Client: My target is the HPr phosphocarrier protein of the Gemmiger sugar phosphotransferase system, and my binder is a nanobody. How does the starting design sit?

Target: MVAHLLTASRAPGSTLDTGAEDAADCVRLFWRSFIMVKQVKVSNFTEVKGIVSAAAKCYNDVGVHDMKGSIADAKSILGMMSLDYSHPVKIVCEDERDLNSVVNAIKQ

Starting nanobody: QVQLVESGGGLVQPRGSLRLSCAASGFTVSAAIVSWYRQAPGKEREMVSTIRSYSGSTNYSDSVKGRFTISRDNAKNTVYLHMNSLKPEDTAVYYCNARALGSSPWGQGTQVTVSS

Backbone model:
């Protein structure tokens, strides 16, 4: 019987010492965290404020990266105003639900 | 190409201080969640401290609160762990981990030994 098996990237000394190492190694949970990205076009200041307002409700950190590589905290209006919006920006978050809530705020 | 390199470990006296460095390449540390972990012989790896992406908000395990400080230098793309008031119980291999876009690298670890 194959339990739900996650591919693991072993960190140095990452095996938890549970006292049953061989059994744990057969069904090792892989601790991976993926940061998710969606591109959006931001056309005006109202949309910038919408991103900030939506991000402020998120539990997770939300970032915005412009085409030139500048980075802002999506929860900070001052940081967001420093970005170049002449091209689409990337909204970045480790949680898909939080990412989508921010992206969807612009669509409205 | 994504890499973390820890440094700054060594032998230190009780109540002494030490600064660990976690230098990142291949990604921007301010866009990652960077954590320090430690593992003492015969014990499970435990979280010590985390600095979050963008805001730089910090969190500490109860065992190190008030003694350790995590910080980030964006210009050097490096995260630090300032360890003060060290105890023999802090003896461990210290690892940094980043949760970055597309990867979650670990460093190789750096040994901290607090003489008893």

Consultant: The prediction finds no convincing placement for it. All structures and binding changes here are computed, not measured. Numbering is sequential along each chain, rather than by an antibody scheme.

Client: With no contacts to go on, I'm curious whether Thr28Ser/Arg52Phe, in the binder's CDR1 and CDR2 loops, holds the target more firmly.

Consultant: No, less firmly, by prediction. It still has no reliable pose, so contacts cannot explain the drop.

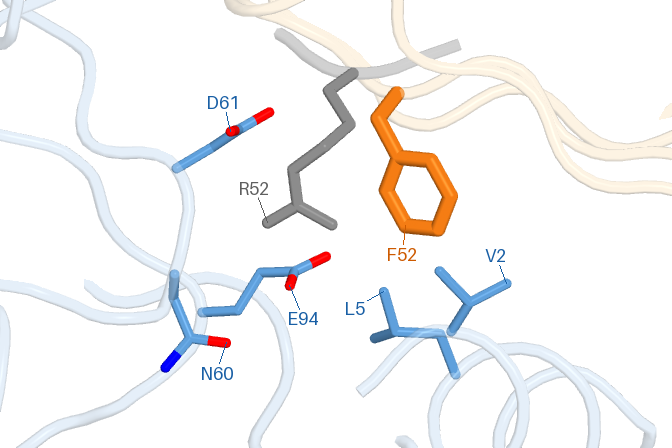
Arg52Phe with target Asp61 and Glu94 among the residues drawn; the old side chain is gray, the new one orange and the target blue. Throughout, dashed lines are the polar contacts of just the one model drawn; the discussion ignores those that don't recur across predictions.

Client: Verdict on Ser53Asn/Gly102Lys, in CDR2 and CDR3, where neither old residue has a known partner?

Consultant: Neutral in the prediction. The placement remains uncertain, and the starting design stays the incumbent, our best so far.

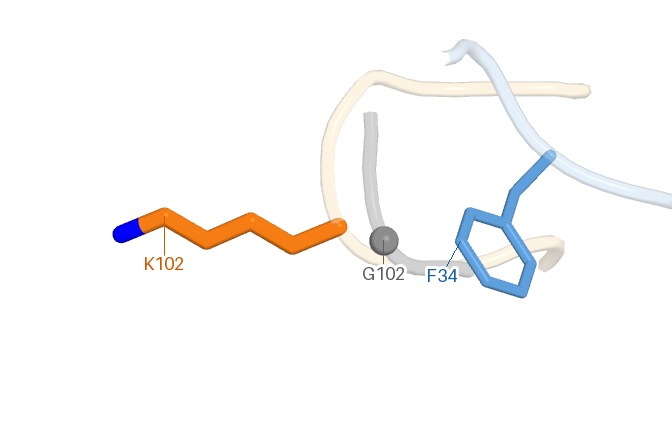
Gly102Lys, shown with target Phe34.

Client: Is Thr28Ile/Ser30Gly/Gly102Ser worth pursuing? These CDR1 and CDR3 positions also lack established contacts.

Consultant: Yes, it is predicted to bind better and becomes the incumbent. A pose emerges: binder Ile28 rests against target Ile71, Gly30 grazes that residue, and Ser102 has no consistent partner. Pairing two hydrophobic isoleucines plausibly helps, but the three replacements share the credit.

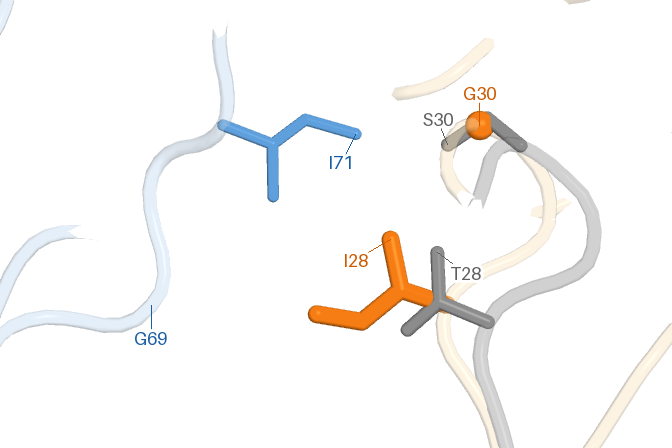
Thr28Ile and Ser30Gly, shown with target Gly69 and Ile71.

Client: Binder Tyr54, in CDR2, lies against target Val62, Gly63, His65, Ile71 and Asp73, and hydrogen-bonds to His65. CDR3's Leu101 packs against target Ile35. Does Tyr54Gln/Leu101Met reduce the hold?

Consultant: Yes, the predicted hold falls sharply, and the pose becomes unreliable. Glutamine can hydrogen-bond but lacks a broad ring to cover that patch, though the methionine may contribute too.

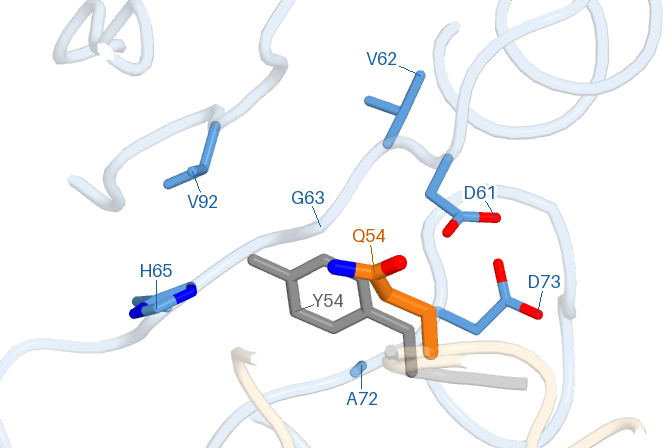
Tyr54Gln laid onto the incumbent's pose, with target residues including Val62, Gly63 and His65.

Client: Is Tyr54Ser/Ser102Asn predicted to bind more strongly? It changes that same tyrosine and a serine with no lasting contact.

Consultant: No, it appears far weaker, without a dependable pose. Serine keeps a hydroxyl, but probably cannot reach where tyrosine's does. Asn102's share is unknown.

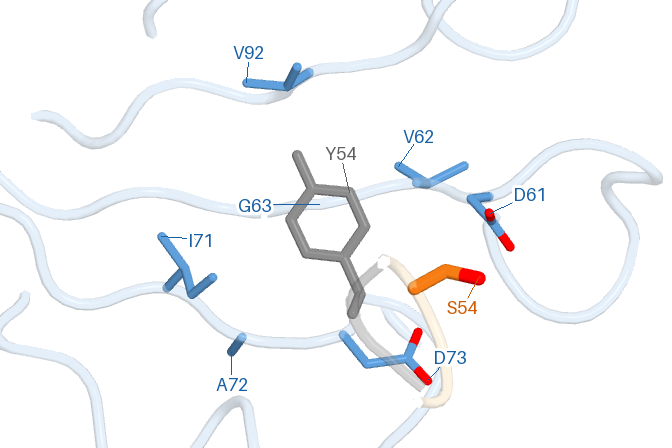
Tyr54Ser laid onto the incumbent's pose, with target residues including Val62, Gly63 and Ile71.

Client: Does Tyr54Ala alone, at that patch around target His65, leave the target more firmly bound?

Consultant: No, far less firmly in the model, and the placement is lost. This candidate isolates the tyrosine: removing its ring and hydroxyl is enough, which suggests that it anchors the interface.

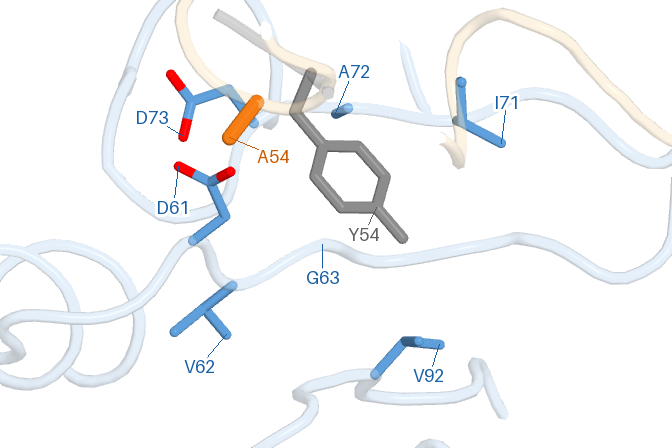
Tyr54Ala laid onto the incumbent's pose, with target residues including Val62, Ile71 and Asp73.

Client: Your verdict on Tyr54Phe/Arg99Tyr? Besides the tyrosine, it replaces a CDR3 arginine that forms a salt bridge with target Glu94.

Consultant: Strongly detrimental, as computed, with no credible pose. Phenylalanine keeps the ring but cannot make the hydrogen bond to target His65, while Tyr99 lacks the charge for a salt bridge. Either loss could be responsible.

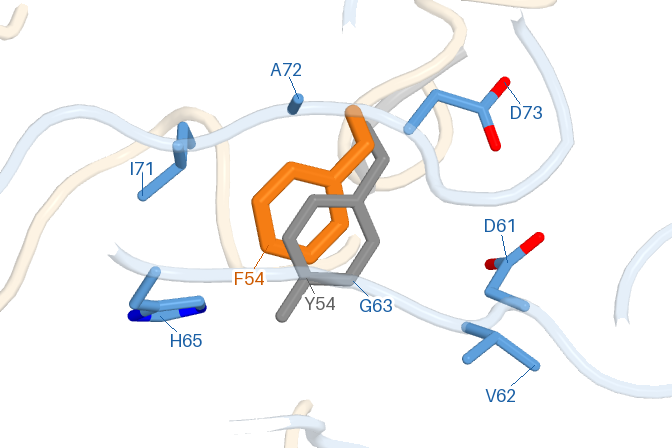
Tyr54Phe laid onto the incumbent's pose, with target residues including Gly63, His65 and Ile71.

Client: Binder Ser55, in CDR2, brushes target Asp73, and Leu101 sits against target Ile35. Is Ser55Leu/Leu101Glu worth pursuing?

Consultant: No, predicted binding is much worse, and the nanobody no longer settles. Both replacements look mismatched, putting a greasy side chain beside an acid and a charge against a hydrophobic residue, but their effects cannot be separated.

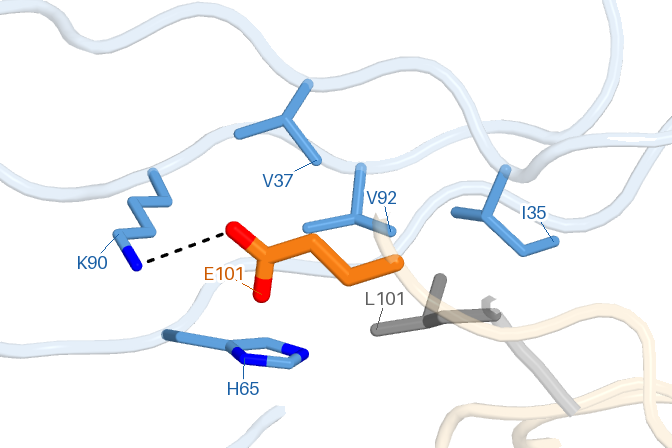
Leu101Glu, shown with target residues including Ile35, Val37 and Val92.

Client: In CDR1, Gly30 lightly touches target Ile71, and Ala31 skims both His65 and Ile71. Does Gly30Lys/Ala31Asn weaken the hold?

Consultant: Yes, the modelled hold is greatly reduced, leaving no trustworthy pose. Larger polar side chains may crowd the loop where it approaches target Ile71.

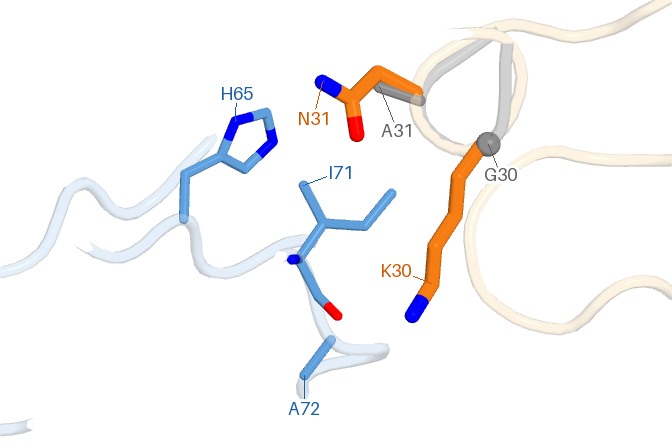
Gly30Lys and Ala31Asn laid onto the incumbent's pose, with target His65, Ile71 and Ala72.

Client: Binder Ser53 hydrogen-bonds to target Asp61. Is Ser53Ala predicted to bind more strongly?

Consultant: Yes, it appears much stronger and becomes the incumbent. The pose shifts, and Ala53 only brushes Asp61. A hydrogen bond must repay the cost of stripping water from its partners; perhaps this one does not, or it holds CDR2 in a less favorable position.

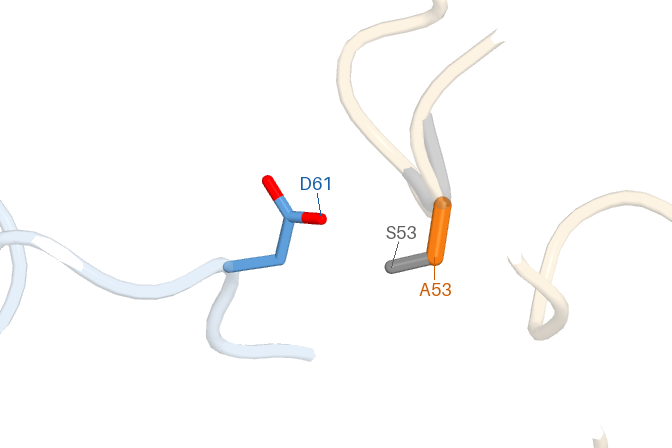
Ser53Ala beside target Asp61, with the old binder laid onto the new pose.

Client: Ser102 still has no steady partner on the target. Does reverting it with Ser102Gly give a firmer hold?

Consultant: No, the computed hold is less firm. The pose moves, and glycine makes no lasting contact either. Serine may help indirectly, by making CDR3 less flexible than glycine does.

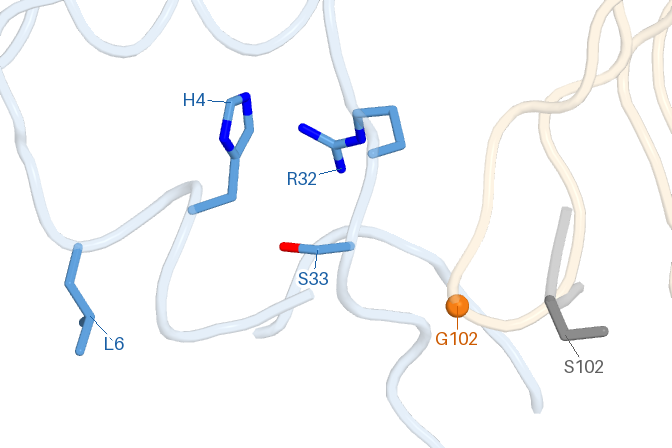
Ser102Gly, shown with target His4, Leu6, Arg32 and Ser33.

Client: Verdict on Ile33Phe/Tyr54His? The binder's Ile33, in CDR1, grazes target Asp61 and Glu94, while Tyr54 retains its packing and its bond to His65.

Consultant: Heavily detrimental in the prediction, with no clear placement. Histidine's smaller, more polar ring may be a poor substitute for tyrosine, and the bulky Phe33 may add crowding.

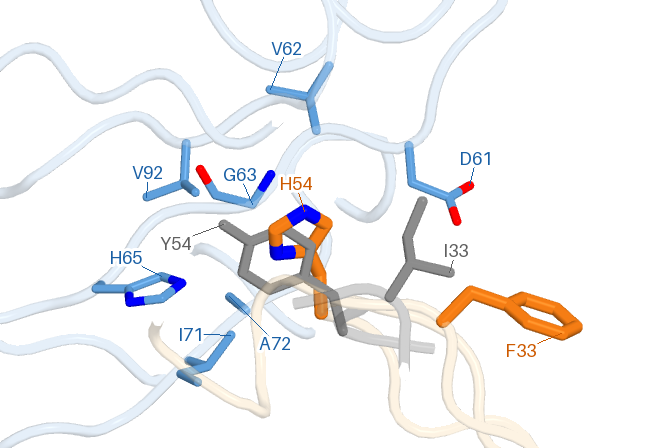
Ile33Phe and Tyr54His, shown with target residues including Asp61, His65 and Ile71.

Client: Binder Leu101 now nestles against target Ile35 and Val37. Is Leu101Phe worth pursuing?

Consultant: No, it is expected to bind worse. The pose shifts, and phenylalanine makes only glancing contact with target Ser33, Phe34, Ile35 and Val92. Being hydrophobic seems insufficient here; leucine's branched shape probably fits better than a flat ring.

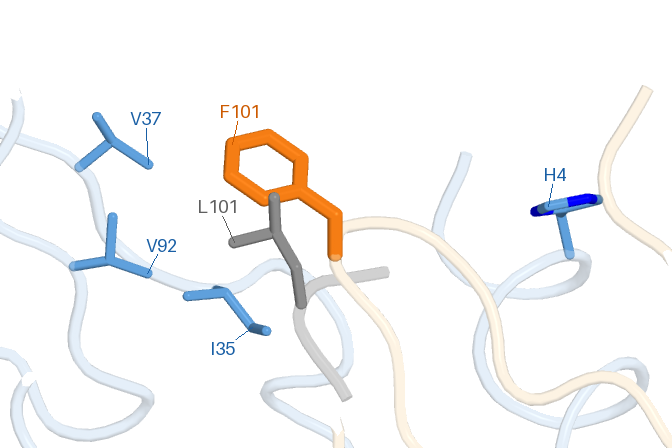
Leu101Phe, shown with target His4, Ile35, Val37 and Val92.

Client: Does Gly30Leu/Ile33His/Ala100Val loosen the hold? All the old contacts are light: Gly30 with target Ile71, Ile33 with Asp61 and Glu94, and CDR3's Ala100 with Ile35.

Consultant: Yes, the predicted hold drops steeply, and no pose is convincing. Both candidates that enlarge Gly30 fare badly, hinting at limited room, though neither changes it alone.

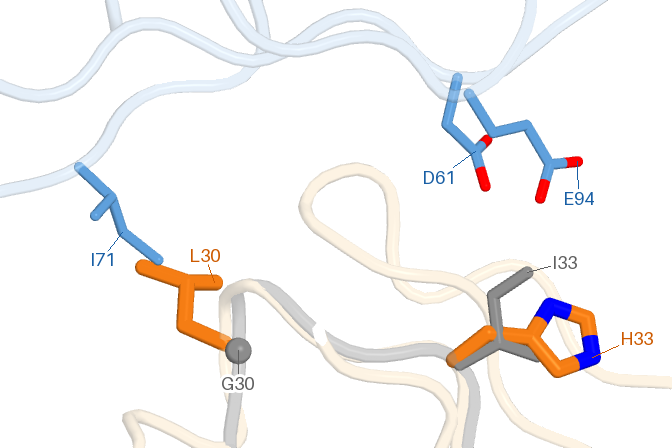
Gly30Leu and Ile33His laid onto the incumbent's pose, with target Asp61, Ile71 and Glu94.

Client: Binder Arg52 packs against target Asp61 and forms a salt bridge with it. Ala100 skims target Ile35, and Ser103 has no regular partner. Is Arg52Lys/Ala100Ile/Ser103Leu predicted to bind more strongly?

Consultant: No, it appears much weaker. In a shifted pose, Lys52 just touches Asp61 without the salt bridge, while Ile100 and Leu103 find no steady contact. Arginine's reach and broad charged tip may matter beyond its charge, although the CDR3 replacements could also hurt.

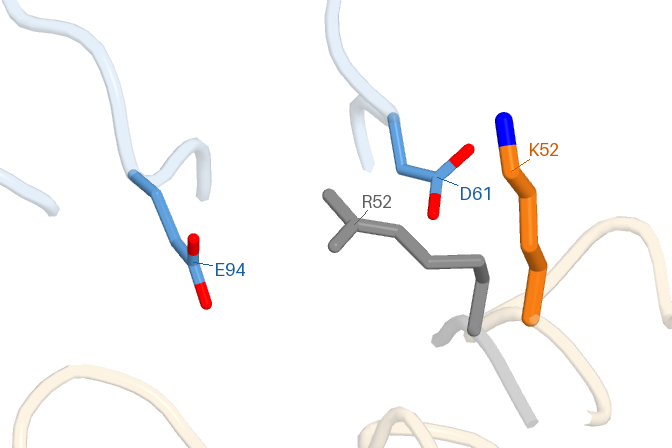
Arg52Lys, shown with target Asp61 and Glu94.

Client: In CDR3, Ala100 brushes target Ile35, and Ser104 brushes target Leu6. I'm curious whether Ala100Asn/Ser104Arg holds more firmly than the incumbent.

Consultant: Yes, more firmly in the prediction, so both replacements are kept. The pose shifts, but neither new residue touches the target consistently, so their contacts don't explain the gain.

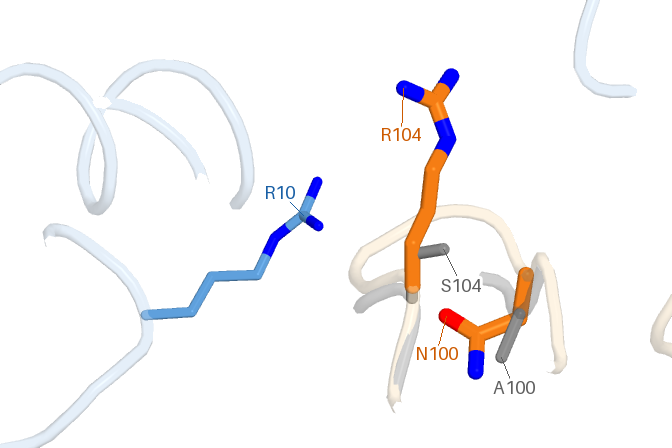
Ala100Asn and Ser104Arg, shown with target Arg10, with the old binder laid onto the new pose.

Client: Which design comes out best overall?

Consultant: That one, carrying Thr28Ile/Ser30Gly/Ser53Ala/Ala100Asn/Gly102Ser/Ser104Arg. It is predicted to bind far better than the start, with moderate confidence in its interface.

Final nanobody: QVQLVESGGGLVQPRGSLRLSCAASGFIVGAAIVSWYRQAPGKEREMVSTIRAYSGSTNYSDSVKGRFTISRDNAKNTVYLHMNSLKPEDTAVYYCNARNLSSRPWGQGTQVTVSS

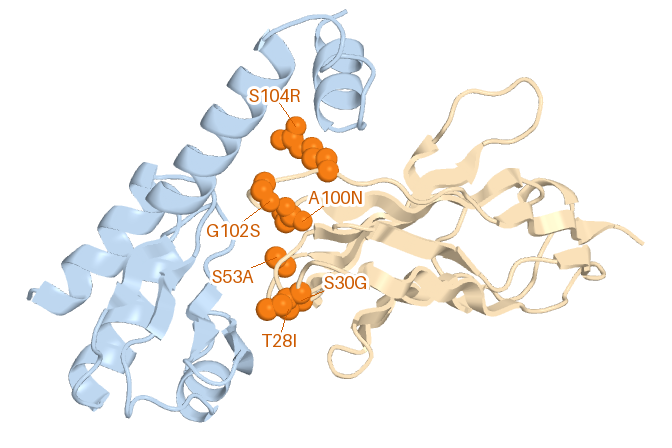
The whole final complex, with the target pale blue, the binder pale orange and side chains that differ from the start as orange spheres.

Client: What does this target want from a binder?

Consultant: The predictions favor tyrosine at binder position 54, covering target Val62, Gly63, His65, Ile71 and Asp73 and hydrogen-bonding to His65. Beside it, hydrophobic Ile28 meets target Ile71. Two binder arginines answer the target's acids, Arg52 pairing with Asp61 and Arg99 with Glu94, while a small, nonpolar Ala53 packs against Asp61. Binder position 101 favors leucine, which ends up against target Ser33, Met36, Val92 and Glu94. Away from steady contact, serine is preferred to glycine at 102, and Asn100 and Arg104 are favored as a pair.

The clearest things to avoid in the binder are losing Tyr54, restoring serine at 53 and placing phenylalanine at 101. The predictions also discourage bulk at 30 and 31, aromatic rings at 33, a charge at 101 and replacing Arg52 or Arg99, though that evidence comes only from combined replacements.